A lysine on one helix of the target, 3'-phosphatase 5'-polynucleotide kinase, meets both aromatic and acidic side chains of the antibody Fv examined here. All structures and binding effects described are predicted by computation rather than measured at the bench.

Target sequence: MSSFTRRLPPRLHQVSRDKEHSGGRVNYYLAKVEHPRREDQPPYQAECEDIISALGMTFDEGCAFKAIWRSASARTFGGGKAGHDPVYDAQKVQHYGRQMEHVARHKVLSPLEKACTLGTGE

Starting Fv: VH: QVQLVQSGAEVKKPGASVKVSCKASGYIFTNDKIHWVRQAPGQGLEWMGWIDPNLDETNYAQKVQGRVTMTADTSTSTAYMDLRSLRSDDTAVYYCARDQGIIHAAVWGQGTTVTVSS VL: DIVMTQTPLSLSVTPGQPASISCKSSQSLEDPFGDSQLYWYLQKPGQPPQLLIYEADDLKSGVPDRFSGSGSGTDFTLKISRVEAEDVGIYYCMQVFSSQFTFGQGTKVEIK

Computed backbone of the complex, before any changes:
């Protein structure tokens, strides 16, 4: 599956969309951190994209993380997409979790396997 | 800072091949796909395909299927696009772009002008 | 391939006035998760494209909130509530629903 072309699972149920589409809407991908654990860190606004970038998340990790973030934001603050069903975000996490497993199974090499693949020997 | 730096301009005759490079820095190269997009003079954007450096997997646009090969060298963090059997209508600016999933942090290379003329 | 049709192809706007660009797809872009696989890009003169809006209505971080996207299914709209000089360029919609990604023709936005 590619970032743009992966086969997506069938939808499990219908939703209707009734969403305001204008500037100034609530940004679902912001979270205020009121009580940071670092002693010298004042409260700050976290952005989902900053965390994805800072950790160098893969495509599948970023998609799953964004779905988790959106789901939690909508539950806590009530500002989710119109017609959005939290089941959809859960299904998205499950889908990308399976993609992460697939990649892990095909990318993990032992030191010996990496040496043979790179032609370096032992 | 994430950066994609492309190879320099190319002038080619019809029937030749061109290979454009795209060197990535500032992120883990194998985490993300690289797209290739071209733009003929005065025309719109045309998607050419992508490569996944992690899985060594490609997906090509139908219009260029059979004439294009996209590769990646993970040791140098460099993606390549090789377009063969060039025609005058392949004259374009060729861009590479990093794909970070549905957020699509649109980091684009500076573009490579390829001119195909007799 | 999914055909993406933009209207208008050219738009001349007085600074501070709103602008609206339509993008229509030849088939629905709604994925199984209820998100529209429709993206908006701006290409400023002499620059590579930059992403403005993903999944039809989600504003990319750092993009001014005078930009907004709307629509679902086959009909999508990009709006600029108050056009500024830096908004000049060519706007493209792109679908990523199918394995064959396609752009709209582009809409050139100019200042009067």
């Amino acid at each position: 599956m590619s970032s743009f072309t992966r086969r997506l699972p069938p939808r499990l149920h219908q939703v209707s969309r009734d969403k305001e589409h204008s500037g100034g809407r609530v940004n679902y991908y912001l979270a205020k951190v009121e009580h940071p654990r670092r002693e010298d860190q004042p409260p700050y606004q976290a952005e989902c994209e900053d965390i994805i970038s800072a950790l160098g998340m893969t495509f599948d990790e970023g998609c799953a993380f964004k779905a988790i973030w959106r789901s939690a934001s909508a539950r806590t603050f009530g500002g989710g997409k119109a017609g959005h069903d939290p089941v959809y975000d859960a299904q998205k996490v499950q889908h990308y979790g399976r993609q992460m497993e697939h990649v892990a199974r095909h990318k993990v090499l032992s030191p010996l396997e990496k040496a043979c693949t790179l032609g370096t020997g032992e | 800072q994430v950066q994609l730096v492309q190879s320099g301009a190319e002038v080619k005759k019809p029937g030749a091949s061109v290979k454009v490079s795209c060197k990535a820095s500032g992120y883990i190269f194998t985490n993300d796909k690289i797209h290739w997009v071209r733009q003929a003079p005065g025309q719109g954007l045309e998607w050419m395909g992508w490569i996944d450096p992690n899985l060594d997997e490609t997906n090509y646009a139908q219009k260029v299927q059979g004439r294009v090969t996209m590769t990646a060298d993970t040791s140098t963090s460099t993606a390549y696009m090789d377009l063969r059997s060039l025609r005058s209508d392949d004259t374009a600016v060729y861009y590479c772009a990093r794909d970070q999933g549905i957020i699509h942090a649109a980091v684009w290379g500076q573009g490579t002008t390829v001119t195909v003329s007799s | 391939d999914i055909v993406m049709t933009q209207t208008p192809l050219s738009l001349s706007v007085t600074p501070g006035q709103p602008a609206s660009i339509s993008c229509k797809s030849s088939q629905s872009l709604e994925d199984p998760f209820g998100d529209s696989q429709l993206y908006w890009y701006l290409q400023k003169p002499g620059q590579p494209p930059q992403l403005l809006i993903y999944e039809a209505d989600d504003l990319k971080s750092g993009v001014p909130d005078r930009f907004s996207g709307s629509g679902s299914g086959t009909d999508f709209t990009l709006k600029i509530s108050r056009v500024e000089a830096e908004d000049v360029g060519i706007y493209y919609c792109m679908q990523v629903f199918s394995s064959q990604f396609t752009f709209g023709q582009g809409t050139k936005v100019e200042i009067k």

Binder residues are marked HC (heavy chain) or LC (light chain), and unmarked residues belong to the target. Numbering is sequential along each chain and follows no antibody scheme.

The lysine is K92. In the starting model it lies against LC F33 and, with K66, R70 and K81, forms a basic surface facing acidic LC residues. Each candidate is made from, and compared with, the best sequence so far, called the working design.

## Candidate 1: HC 32 and 33

HC D32→Y + HC K33→E alters CDR-H1, where the aspartate only grazes M57, T58 and F59 and the lysine has no lasting partner. The variant is predicted to associate with the target about as readily as the working design, which is retained. In a shifted pose, the tyrosine hydrogen-bonds to the G56 and M57 backbone, and the glutamate pairs with R6 and R7. Contacts lost elsewhere, with E47 and E49, may offset these gains.

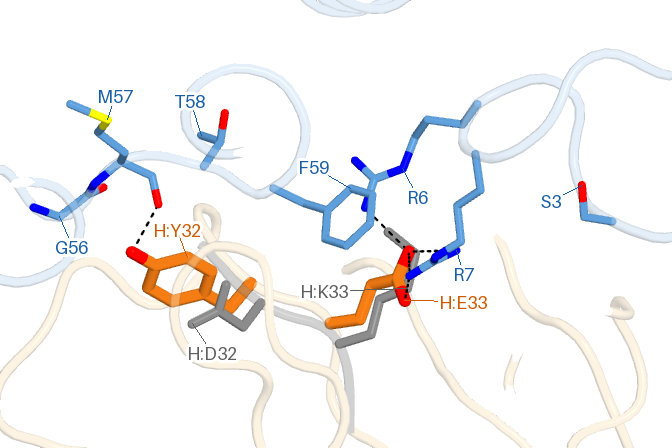
HC D32→Y + HC K33→E near R6, R7, G56 and M57, with old side chains gray, new ones orange and target residues blue. These views use one predicted model apiece and draw its polar contacts as dashes; the text counts only contacts that most of the models share.

## Candidate 2: HC 104

HC H104→P replaces a CDR-H3 histidine that makes no consistent target contact. Compared with the working design, the mutation produces looser predicted binding and is dropped. No reliable bound arrangement emerges. Proline restricts the backbone and lacks an amide hydrogen, so it may distort the loop that presents HC I102 and HC I103.

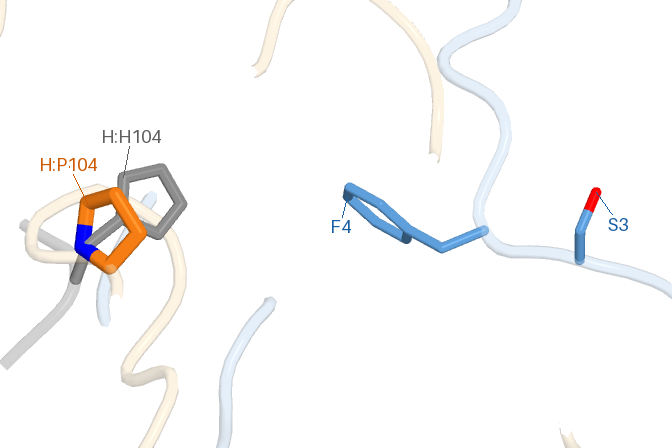
HC H104→P beside S3 and F4.

## Candidate 3: HC 32 and LC 60

HC D32→Q + LC K60→R changes the CDR-H1 aspartate bordering M57, T58 and F59, and a CDR-L2 lysine that brushes E49. One would expect this variant to bind more tightly than the working design, and both mutations are carried forward.

The glutamine hydrogen-bonds to the G56 and M57 backbone, and LC R60 makes a backbone hydrogen bond with R25. As the pose shifts, HC L55 reaches V103, HC Q100 bonds to S53 and HC I102 meets G62. Unlike a carboxylate, an amide can donate hydrogen bonds to backbone carbonyls, which may help, although neither mutation is tested alone.

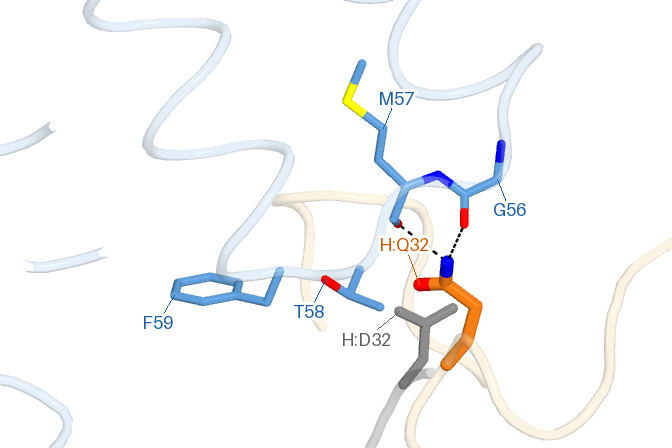
HC D32→Q alongside G56, M57, T58 and F59.

## Candidate 4: LC 32

LC P32→V replaces a CDR-L1 proline resting on L8. The variant is modelled to associate less readily than the working design and is set aside. Valine keeps the L8 contact and adds a backbone hydrogen bond with R11, while HC Q100 loses its bond to S53. That loss may contribute, but the local contacts do not explain the decline.

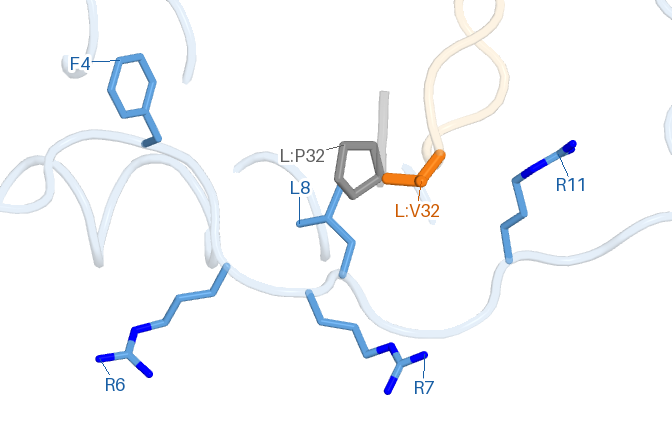
LC P32→V near F4, L8 and R11.

## Candidate 5: HC 31 and LC 33

HC N31→L + LC F33→H changes a CDR-H1 asparagine bonded to the G56 backbone and a CDR-L1 phenylalanine lying against L8, Q91, K92 and H95. The pair produces far looser predicted binding than the working design and is not kept. The variant cannot be placed on the target with confidence. Leucine cannot make the asparagine's hydrogen bond, and histidine is smaller and more polar than phenylalanine, but this candidate cannot separate the effects.

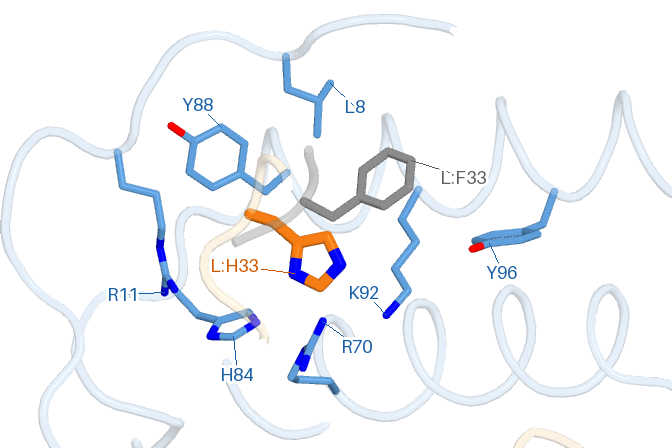
LC F33→H near L8, Y88 and K92, with the variant superimposed on the earlier design's pose.

## Candidate 6: LC 33 and 97

LC F33→N + LC F97→I removes the ring that meets L8, Q91, K92 and H95, along with a CDR-L3 ring that skims F4. One would expect the variant to bind much more weakly than the working design, which stays unchanged. The pose moves, the asparagine bonds to Y88 and D89, and the isoleucine finds no stable partner. LC D58 also loses a salt bridge to K66. The new polar contacts may be poor substitutes for aromatic packing, though either mutation could contribute.

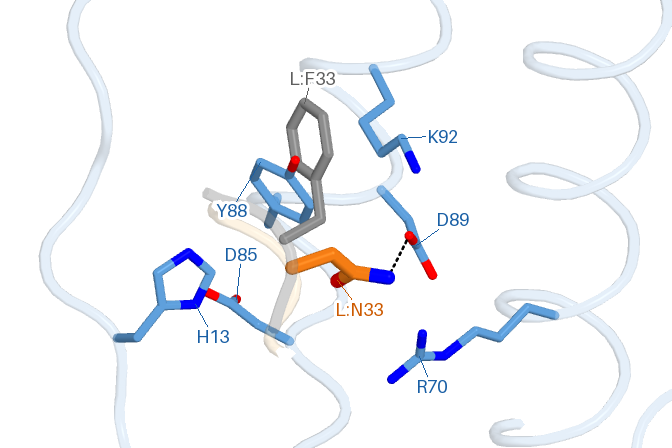
LC F33→N near Y88, D89 and K92, with the old binder superimposed on the new pose.

## Candidate 7: LC 34

LC G34→F adds a large side chain to a CDR-L1 position in marginal contact with R11. The variant is predicted to associate less readily than the working design and is dropped. The ring settles against F59 and Y96, but the pose shifts, and residues in and near CDR-L2 lose contacts with R25 and E49. Accommodating the ring probably costs more than its packing returns.

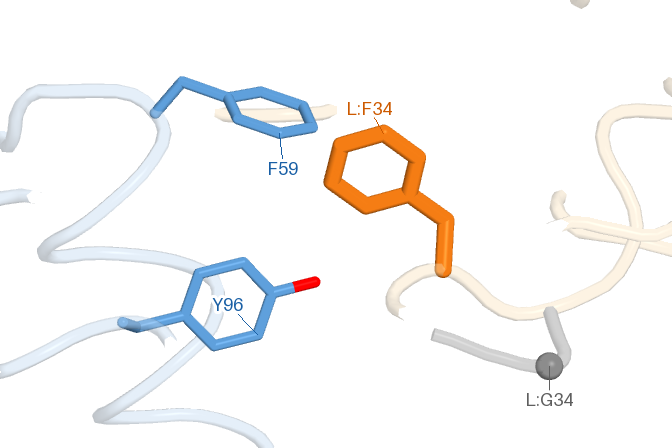
LC G34→F with F59 and Y96, the old binder overlaid on the new pose.

## Candidate 8: HC 31

HC N31→L alone removes the amide that bonds to the G56 backbone. It produces computed binding roughly equivalent to that of the working design and is not adopted. Leucine makes no persistent contact, while HC L55 gains packing against H102 and H106, and LC P32 against P9. The hydrogen bond thus appears dispensable, which points to LC F33→H as the main liability in candidate 5.

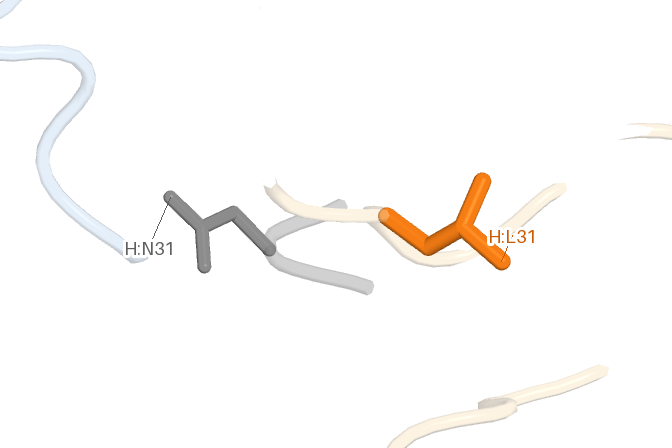
HC N31→L, with the old binder overlaid on the new pose and no target residue near enough to draw.

## Candidate 9: HC 57 and LC 57

HC E57→H + LC D57→I replaces a CDR-H2 glutamate that just reaches M1 and a CDR-L2 aspartate paired with K81. One would expect the variant to bind about as tightly as the working design, which is retained. The histidine has no regular partner, and the isoleucine leans on H21. Either this packing compensates for the lost salt bridge or, just as plausibly, the bridge contributes little.

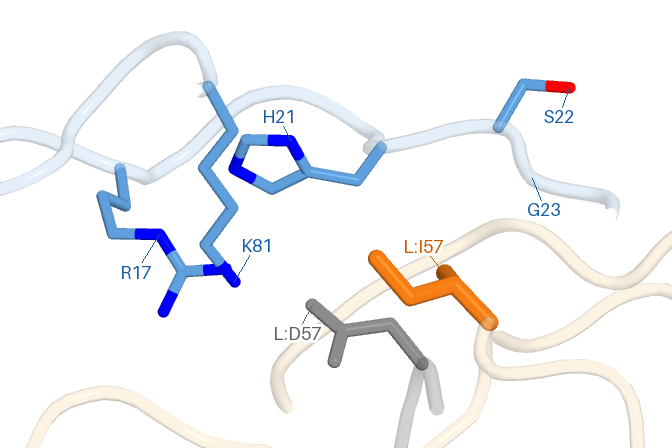
LC D57→I near H21 and K81.

## Candidate 10: HC 31 and LC 33

HC N31→V + LC F33→H again changes the asparagine bonded to G56 and the ring against L8, Q91, K92 and H95. The variant is predicted to associate far less readily than the working design and is discarded. Its placement on the target is uncertain. The histidine, shared with candidate 5, is the likelier cause, although the valine is not tested separately.

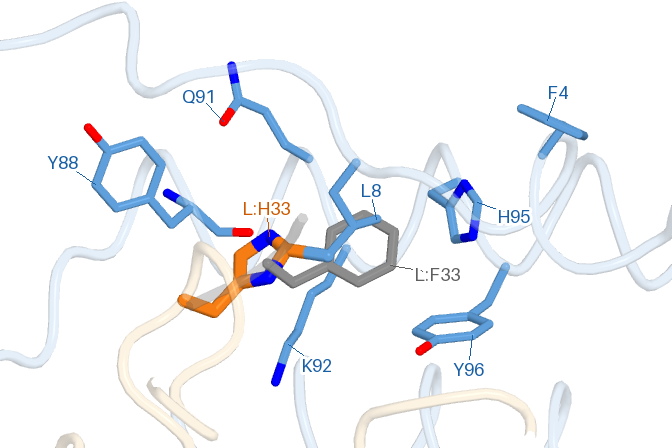
LC F33→H among L8, Q91, K92 and H95.

## Candidate 11: LC 35

LC D35→Y replaces the CDR-L1 aspartate that forms salt bridges with R70 and K92. Compared with the working design, it produces far looser modelled binding and is rejected. There is no dependable pose to inspect. A compact carboxylate suits these basic residues, so the lost charge, the added bulk or both are probably responsible.

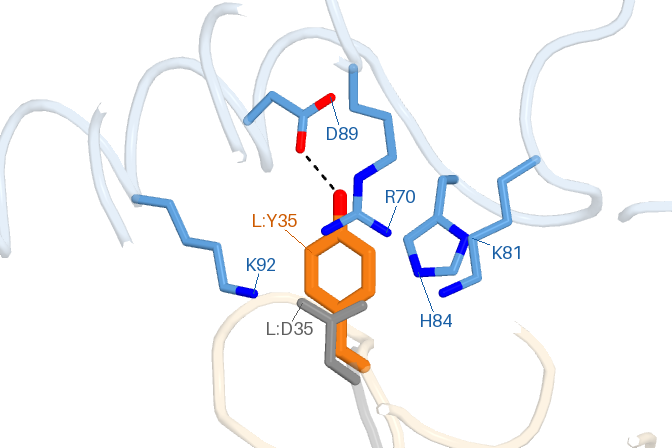
LC D35→Y facing R70, K81 and K92.

## Candidate 12: LC 59 and 97

LC L59→Q + LC F97→W alters a CDR-L2 leucine lying against R25 and the CDR-L3 phenylalanine at the edge of F4. One would expect the variant to bind about as tightly as the working design, and neither mutation is kept. The glutamine only brushes R25 and E49, and the tryptophan makes no sustained contact. Neither side chain appears to bear much of the interaction.

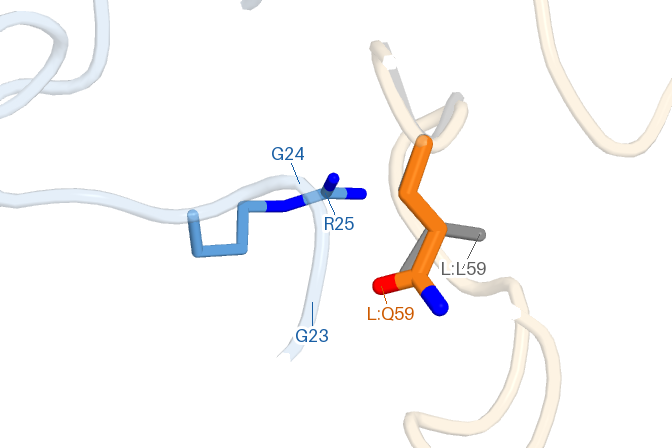
LC L59→Q beside G23, G24 and R25.

## Candidate 13: HC 103

HC I103→L exchanges a CDR-H3 isoleucine, in contact with E49, for its isomer. The variant is predicted to associate more readily than the working design and takes its place. Leucine touches E49 only lightly, so the contacts do not account for the gain. Moving the side-chain branch away from the backbone may let the loop sit more comfortably.

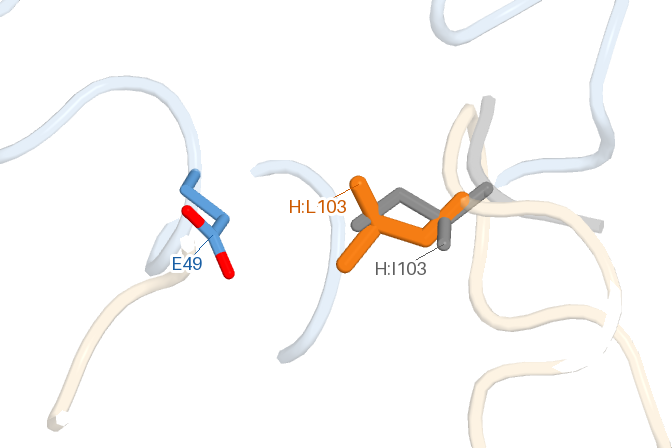
HC I103→L next to E49.

## Candidate 14: LC 33

LC F33→M substitutes a flexible hydrophobic chain for the ring against L8, Q91, K92 and H95. It produces far looser predicted binding than the working design and is dropped. Methionine keeps K92 and reaches Y88 but gives up the other partners, and LC E30 loses a salt bridge to R11. This single mutation isolates the position and suggests that it needs the broad, flat shape of phenylalanine as well as its hydrophobicity.

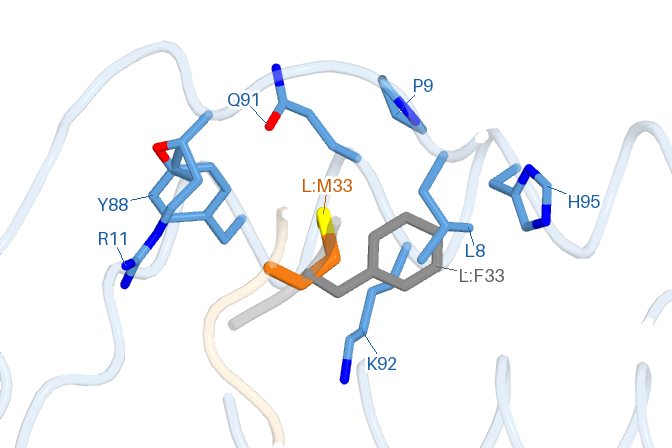
LC F33→M among L8, Y88, Q91, K92 and H95.

## Candidate 15: HC 102

HC I102→A shortens a CDR-H3 side chain that sits against the helical residues G62, C63 and K66. One would expect the variant to bind more tightly than the working design, and the mutation is carried forward.

Alanine still meets G62 and C63 but no longer K66. Elsewhere, LC R60 gains a salt bridge with E49, LC S61 bonds to E47, and LC D58 trades its K66 salt bridge for a hydrogen bond to Y28. A methyl group may fit this helix face with less crowding, allowing CDR-L2 to settle against its polar partners.

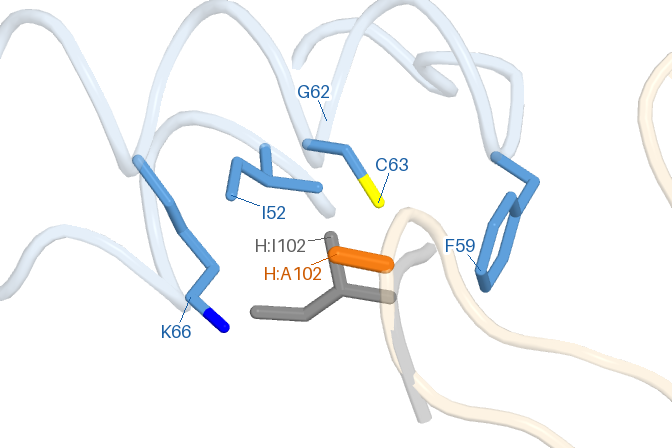
HC I102→A against G62, C63 and K66.

## Candidate 16: LC 32

LC P32→E introduces a charge at the CDR-L1 proline, which now rests on L8 and L12. The variant is modelled to associate about as readily as the working design, which is retained. In a shifted pose the glutamate grazes Y88, LC E30 parts from R17 and LC F33 leaves L8. New hydrogen bonds, from LC D35 to H84 and LC D57 to S22, may compensate. Proline therefore seems replaceable, despite the result with valine.

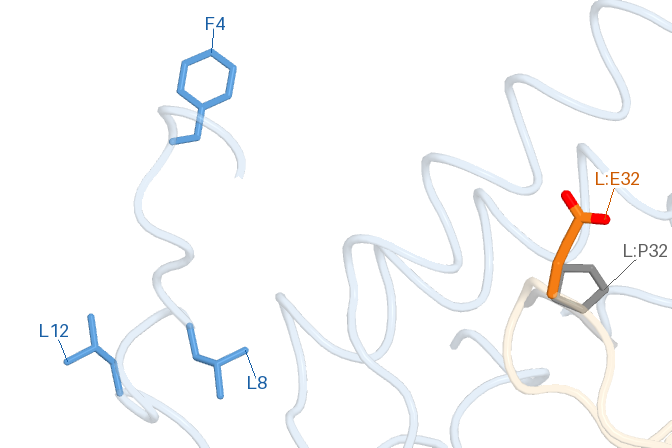
LC P32→E near F4, L8 and L12.

## The final design and the target's preferences

The best design is candidate 15, which carries HC D32→Q + HC I102→A + HC I103→L + LC K60→R. It is predicted to bind far more tightly than the starting Fv, and its interface is modelled with moderate confidence.

Final Fv: VH: QVQLVQSGAEVKKPGASVKVSCKASGYIFTNQKIHWVRQAPGQGLEWMGWIDPNLDETNYAQKVQGRVTMTADTSTSTAYMDLRSLRSDDTAVYYCARDQGALHAAVWGQGTTVTVSS VL: DIVMTQTPLSLSVTPGQPASISCKSSQSLEDPFGDSQLYWYLQKPGQPPQLLIYEADDLRSGVPDRFSGSGSGTDFTLKISRVEAEDVGIYYCMQVFSSQFTFGQGTKVEIK

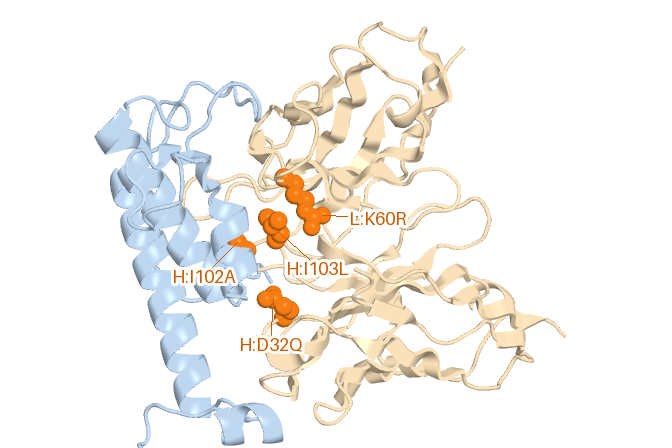
The whole final complex, with the target pale blue, the binder pale orange and side chains that differ from the start as orange spheres.

The predictions favor, above all, an aromatic and an acidic side chain around K92. LC 33 is best left as phenylalanine, covering L8, Q91, K92 and H95, and LC 35 as aspartate, pairing with R70, K81 and K92. LC E55, LC D57 and LC D58 extend the charge match across the basic surface, although LC D57 appears replaceable.

In CDR-H3, the models prefer a small alanine at HC 102 against G62 and C63, and leucine over isoleucine at HC 103 beside E49. Glutamine at HC 32, bonded to the M57 backbone, and arginine at LC 60, paired with E49, are favored together, with their separate contributions unknown.

The predictions argue against methionine or polar residues at LC 33, tyrosine at LC 35, a bulky ring at LC 34, valine at LC 32 and proline at HC 104. Added contacts alone are a poor guide on this target, since several candidates gain them while losing others, with no improvement in predicted binding.